Our starting design is a 119-residue nanobody modelled against a DUF2218 domain-containing protein from Salinivibrio. All structures and outcomes here are computed rather than measured, with binding judged from the predicted interfaces.

Target sequence: MPSMTTMIESEHAPRYLQTLCRHFGRKVEASWDEQTGRVHFPAGVCDMQVQGTQLRFTCHADDEASLTLVTETVSSHIEMFARREALPHQWQCVADA

Starting binder: QLQLVETGGGLVKPGGSLRLSCVVSGFPVSYVLMAWVRQAPGKELEWVSSIFSFFDEIYYEDSVKGRFTISTDNAKNTLYLQMSSLKPEDTAVYYCARLEGLFDLSGYWGQGTQVTVSS

Predicted structure:
Amino acid sequence: MPSMTTMIESEHAPRYLQTLCRHFGRKVEASWDEQTGRVHFPAGVCDMQVQGTQLRFTCHADDEASLTLVTETVSSHIEMFARREALPHQWQCVADA
Amino acid sequence: QLQLVETGGGLVKPGGSLRLSCVVSGFPVSYVLMAWVRQAPGKELEWVSSIFSFFDEIYYEDSVKGRFTISTDNAKNTLYLQMSSLKPEDTAVYYCARLEGLFDLSGYWGQGTQVTVSS
């Protein structure tokens, strides 16, 4: 199953988790607590994990085209909510162990 | 095969209206960030409006707010730009685009349609 991960660094990482999951939950199934989140997009799933000031996103989908839809959706919404804060991130393939 | 095909451009007088259409194949318009971007003669590209239809997210550049309306028809996989109260300054080639992010214009682009606002 294709997977990609990225991470953002911010002192507001817990707030971004809550904001993103609440926003997506308006249209799709989303569940979250203070440190983790899971969002079920039509094209695939995004898992979120806060550790300190780090918020990690791990996206899964059945194929590469679907995975791209998921990662683009996540990236554009990070940018939307980060407005004044630069949150650079790079998506990396998850090596299967 | 990704395709974005713009139509609906033309010559219109100031104060007039025009509707641009962009028929998309290869991906569903509702699940991506779609945009209209324009380029006036001798000018840089200018973002006009974006929509992420699935999440009901719509954005406009300040100079077009209240005059332009972006929308989609998801059943026809088509993006629209309804332009009204047109001004000579709106003269440009208008491109339909699928953008990869909010802060740059990277993505997949159509060939453009010319809009000319003139007496």

Residues are numbered sequentially along each chain, not by an antibody scheme. The binder sits on a mostly helical surface. In its CDR2 loop, F52 rests on target T73 and H77, F54 on target K27, V28 and P42, and F55 among target F24, K27, F41, T73 and H77. Binder D56 forms a salt bridge with target K27, and binder E57 hydrogen-bonds to target H23 and H77.

From CDR1, Y31 leans on target P42. In CDR3, R98 pairs with target E72, which also has binder E100 nearby, while L102 and F103 lie against target E79.

Every mutation below is in the binder, and each mutant is compared with the template, meaning the best design so far.

## F54→H

Is F54→H a favourable change for binding the target?

Prediction: No, it is unfavourable. Phenylalanine lies against target K27, V28 and P42, whereas the histidine mutant cannot be placed reliably. A more polar ring may be a poor partner for valine and proline, though there are no trustworthy new contacts to check.

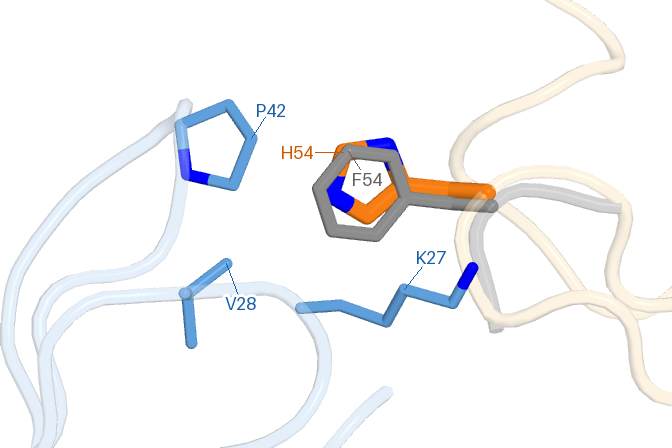
F54→H, with the old side chain in gray, the new one in orange, and target K27, V28 and P42 in blue. In every panel, a dashed line is a polar contact in that particular model; a bond that most other predictions lack is treated as absent in the text.

## V32→W

Imagine a binder that differs from the template only by V32→W. How would its affinity compare?

Prediction: Lower expected affinity. Valine only grazes target L69, and with tryptophan the binder's placement becomes uncertain. There may be too little room here for a large double ring.

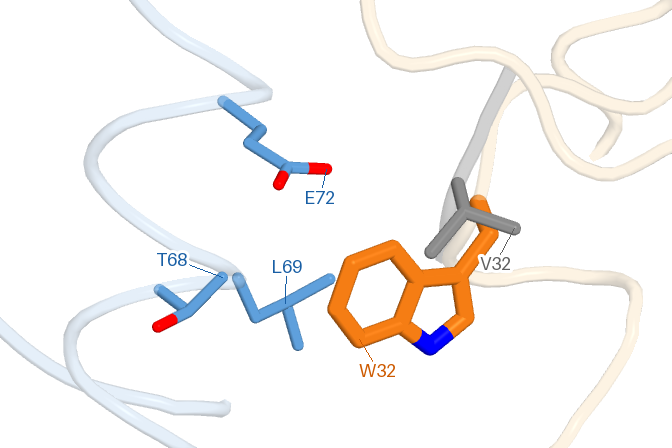
V32→W beside target T68, L69 and E72.

## F54→L

Is the F54→L mutant an improvement over the template?

Prediction: Yes, a large improvement, and it becomes the template. Leucine keeps the contact with target P42 but gives up K27 and V28, and binder F55 loses target T73. Those losses do not explain the gain. Possibly a compact, nonpolar side chain settles more easily against the target's loops than a ring does.

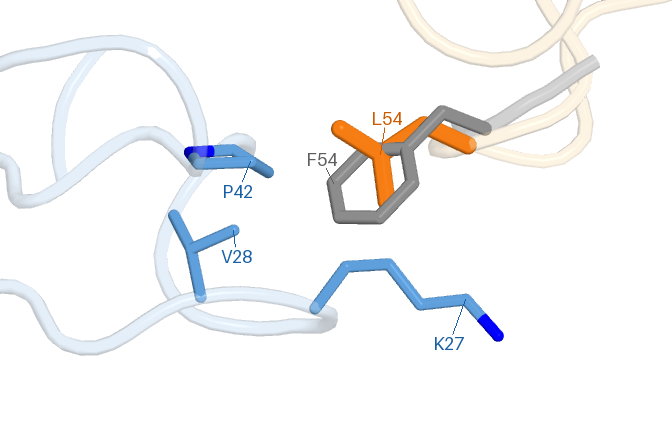
F54→L with target K27, V28 and P42.

## D56→G

Could D56→G be a favourable change?

Prediction: No, it is unfavourable. Aspartate forms a salt bridge with target K27, while glycine makes no lasting contact. Losing the charge pair is the likely cost, and glycine may also loosen the loop.

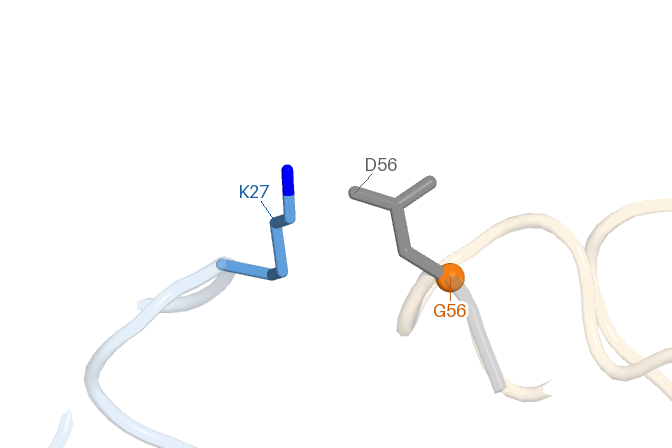
D56→G next to target K27.

## E57→D

Suppose the only change is E57→D. What happens to affinity?

Prediction: Modelled affinity falls. Aspartate still hydrogen-bonds to target H23 and H77 and touches M80, but no longer packs against either histidine. Binder Y59 also picks up target M80. Aspartate has glutamate's charge on a chain one carbon shorter, so reach appears to matter.

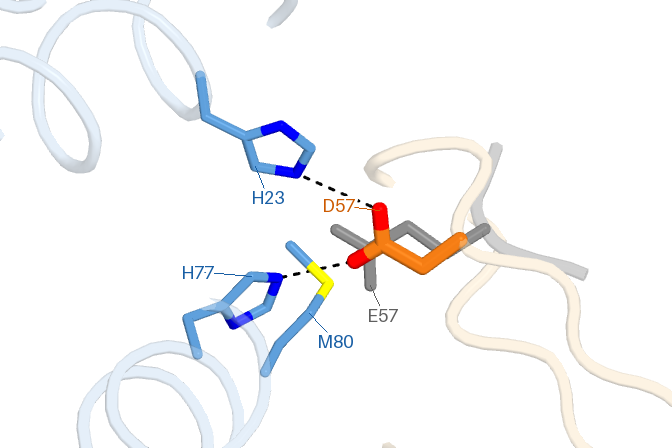
E57→D among target H23, H77 and M80.

## F55→Q

Does F55→Q improve on the template?

Prediction: No, it is a big step backward. In the template, phenylalanine nestles among target F24, K27, V28, F41 and H77, and its backbone hydrogen-bonds to target R26. The glutamine mutant yields no dependable model of the complex. A polar amide probably suits this largely oily patch badly.

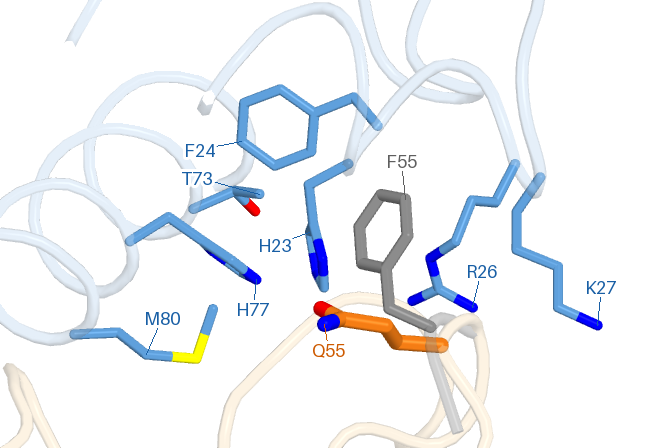
F55→Q, laid onto the template's pose, with target H23, F24, R26, K27, T73, H77 and M80.

## L102→F

Would L102→F be favourable for binding?

Prediction: Yes, it is favourable, and it joins L54 in the template. Leucine touches target E79 and M80, with a backbone hydrogen bond to E79. Phenylalanine drops that bond and lies across target S76, H77 and M80, so its broad ring may cover this helix better.

Elsewhere, binder L54, D56 and F103 gain packing against target V28, K27 and M80 respectively, while binder F55 loses target H77 and binder E57 loses target M80.

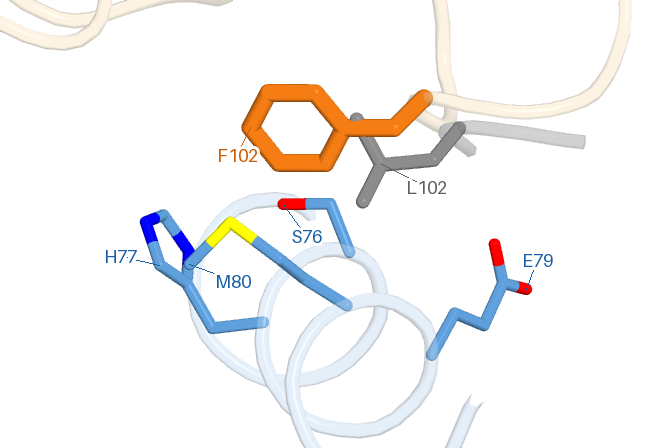
L102→F with target S76, H77, E79 and M80.

## F52→T

Picture the new template with just F52→T. How would its affinity compare?

Prediction: Much lower computed affinity. The phenylalanine ring rests on target T73 and H77, but threonine holds no stable contact, probably because it is too short. A new contact between binder Y31 and target L69 does not make up the difference.

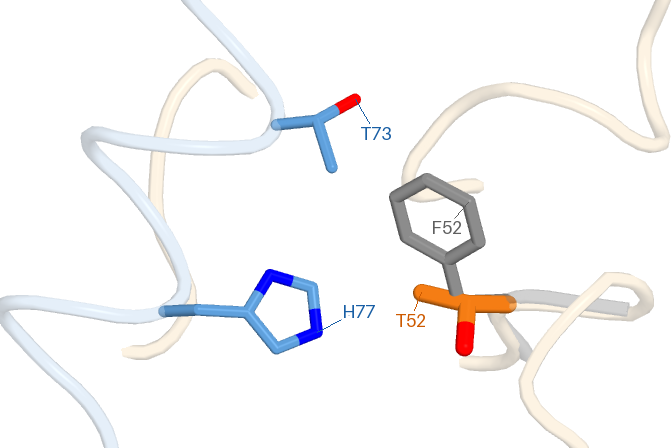
F52→T near target T73 and H77.

## F55→L

Is the F55→L mutant better than the template?

Prediction: No, it is on par, so F55 stays. Leucine keeps target F24 and the backbone hydrogen bond to target R26, trading K27, V28 and F41 for H77. Binder E57 stops packing against target H23. Set beside the glutamine result, this suggests that position 55 needs a hydrophobic side chain, though not necessarily an aromatic one.

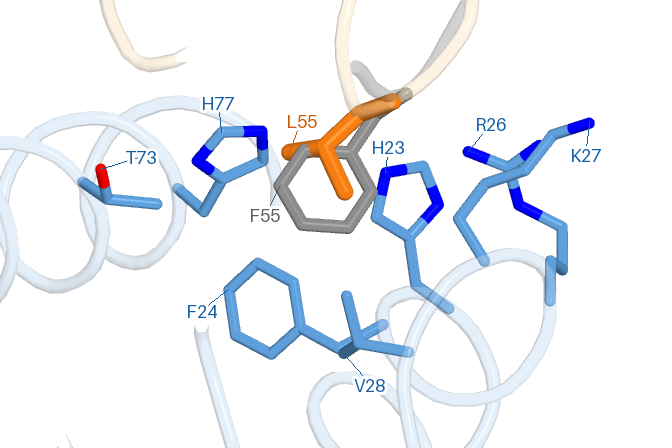
F55→L among target H23, F24, R26, K27, V28, T73 and H77.

## E57→L

Is E57→L a helpful change for binding?

Prediction: No, it is strongly unfavourable. Glutamate hydrogen-bonds to target H23 and H77 and packs against both. Leucine touches target H23 and M80, and binder F55 regains target H77, but both hydrogen bonds disappear. Nonpolar contact seems a poor substitute for an acidic group beside these histidines.

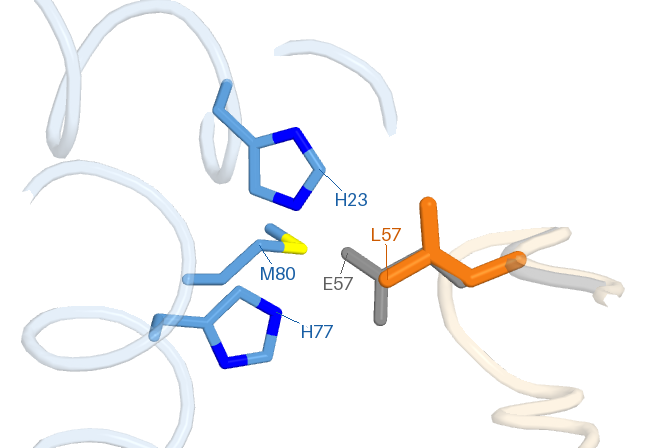
E57→L with target H23, H77 and M80.

## E57→N

If the binder differs only by E57→N, where does its affinity land?

Prediction: Expected affinity is far below the template's. Asparagine keeps hydrogen bonds to target H23 and H77, but its packing moves from them to M80. Neighbours shift too, with binder L54 losing target V28 and binder F102 losing target H77. Hydrogen bonding alone appears insufficient, which points to a role for glutamate's charge and length.

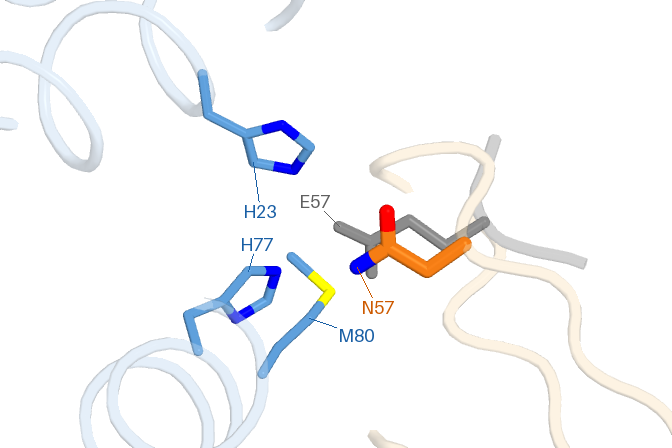
E57→N beside target H23, H77 and M80.

## F102→N

Is F102→N an improvement?

Prediction: No, it is a large step backward. Phenylalanine spans target S76, H77 and M80. Asparagine packs only against target S76, though it hydrogen-bonds to that residue's backbone and its own backbone bonds to target E79. Binder F103 also loses target M80. The new polar bonds apparently cannot replace hydrophobic coverage of the helix.

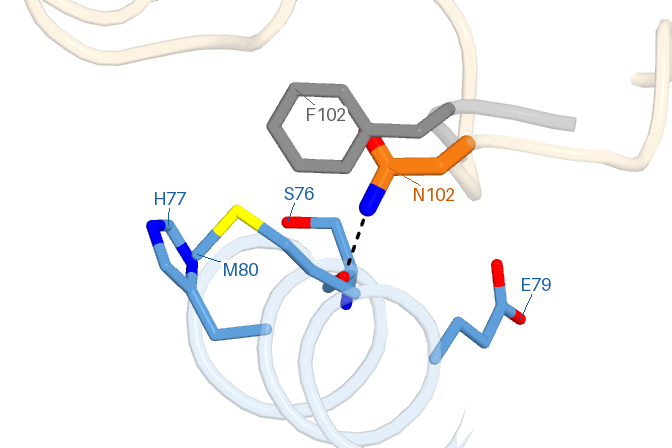
F102→N with target S76, H77, E79 and M80.

## E57→H

Does E57→H count as a favourable change?

Prediction: No, it is very unfavourable. Like glutamate, histidine hydrogen-bonds to target H23 and H77, although it trades packing against H23 for M80. Among other shifts, binder F55 loses its backbone bond to target R26. The ring lacks a negative charge, and its bulk may also disturb the loop.

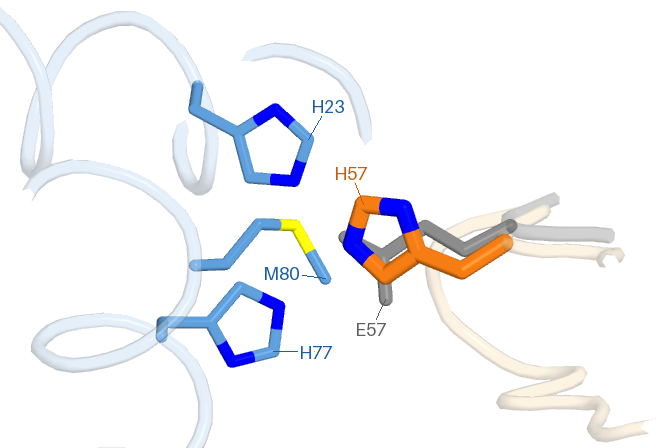
E57→H near target H23, H77 and M80.

## F52→E

Imagine the template with F52→E alone. How would affinity respond?

Prediction: Modelled affinity drops sharply. Phenylalanine covers target T73 and H77, while the glutamate mutant has no convincing docked arrangement. A plausible cause is the cost of burying a charge where a nonpolar ring used to sit.

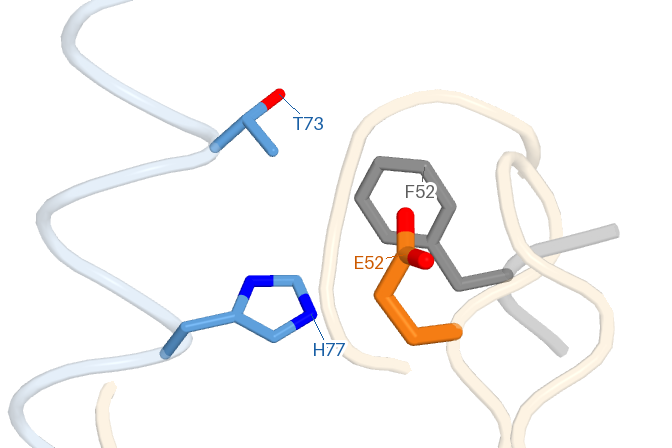
F52→E with target T73 and H77.

## E100→L

Does the E100→L mutant outperform the template?

Prediction: Yes, it is an improvement, carried forward with L54 and F102. Glutamate puts a negative charge close to target E72, which is also negative. Leucine packs against that residue instead, and binder F102 gains a backbone hydrogen bond to target E79. Relief from repulsion is the likely reason, perhaps helped by the added contacts.

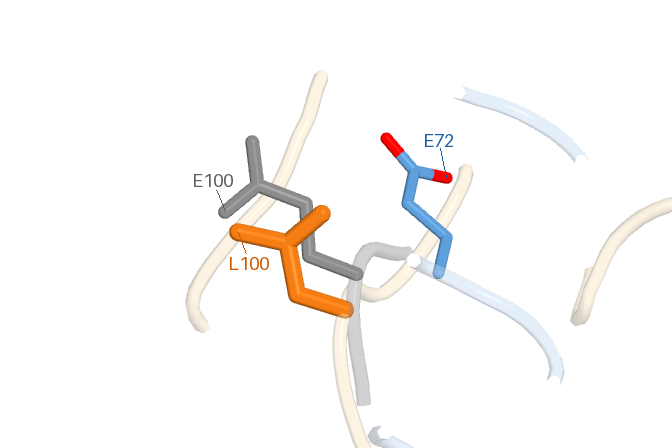
E100→L next to target E72.

## F52→L

Would binding benefit from F52→L?

Prediction: No, the change is unfavourable. Where phenylalanine lies on target T73 and H77, leucine only brushes H77, and binder L54 loses target V28. Being hydrophobic is apparently not enough here, and the ring's reach and flat face probably count too.

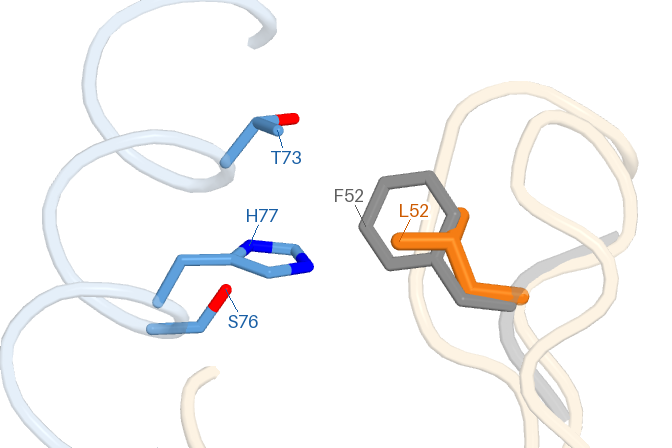
F52→L beside target T73, S76 and H77.

## L54→F

Suppose the template changes only by L54→F. How would its affinity compare?

Prediction: Lower expected affinity. Both side chains touch target V28 and P42, but with phenylalanine, binder F55 loses target V28 and binder F103 loses target M80. Binder D104 also moves away from the like charge of target E79, without rescuing the result. The larger ring may nudge the binder out of position, which would fit the earlier comparison of these two residues.

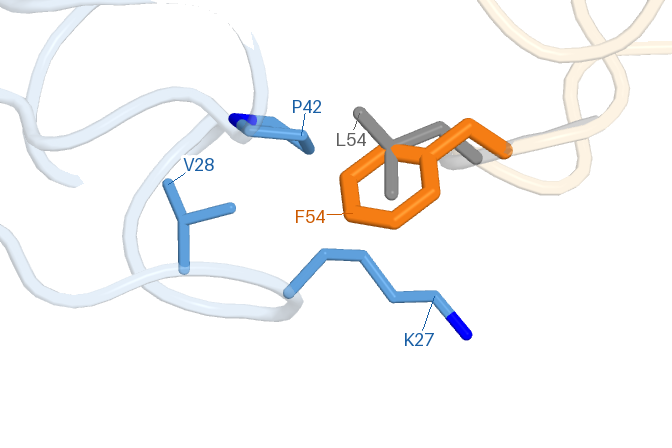
L54→F with target K27, V28 and P42.

## P28→W

Is the P28→W mutant an improvement over the template?

Prediction: No, it is a step backward. Proline just skims target L69, and tryptophan finds no consistent contact. So small a change at the interface explains little, but proline's rigidity may help shape CDR1.

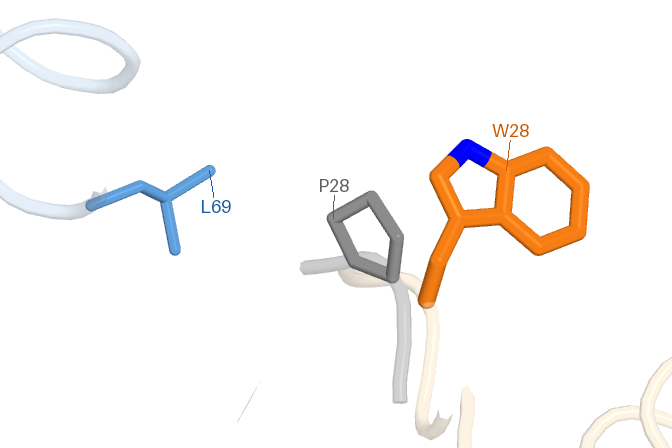
P28→W near target L69.

## The top-ranked design

The best design in the series carries F54→L, L102→F and E100→L. It ranks far above the start, and its interface is predicted with confidence.

Final binder: QLQLVETGGGLVKPGGSLRLSCVVSGFPVSYVLMAWVRQAPGKELEWVSSIFSLFDEIYYEDSVKGRFTISTDNAKNTLYLQMSSLKPEDTAVYYCARLLGFFDLSGYWGQGTQVTVSS

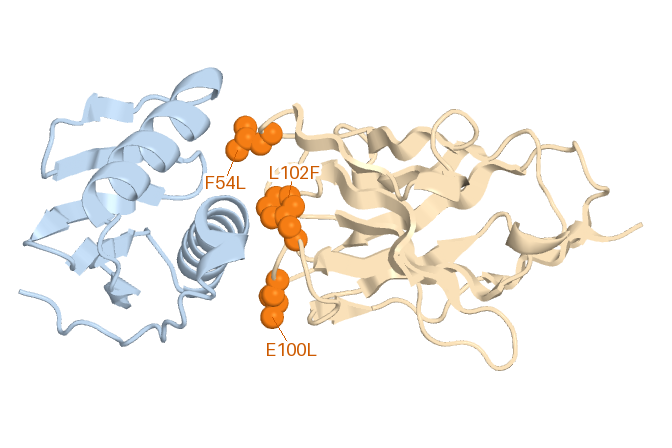
The whole final complex, with the target in pale blue, the binder in pale orange and the side chains that differ from the start as orange spheres.

## What this target wants

The predictions favour a CDR2 with hydrophobic side chains sized to their sites. Binder position 52 does best with phenylalanine against target T73 and H77. Position 54 prefers leucine to either ring tried beside target V28 and P42. Position 55 accepts phenylalanine or leucine next to target F24.

They also favour two acids in that loop: binder D56 to pair with target K27, and binder E57 to reach target H23 and H77. Every replacement tried at 57 ranks lower, even those that keep both hydrogen bonds.

In CDR3, the models prefer phenylalanine at 102 across target S76, H77 and M80, and leucine at 100 against target E72. Binder R98 keeps its salt bridge to target E72, binder F103 lies on target E79, M80 and R83, and Y31 of CDR1 rests on target P42, though none of these three is varied.

The predictions argue against polar side chains at binder positions 52, 54, 55 and 102, removing the acids at 56 and 57, an acid at 100 facing target E72, and tryptophan at binder positions 28 or 32 on the edge of the interface.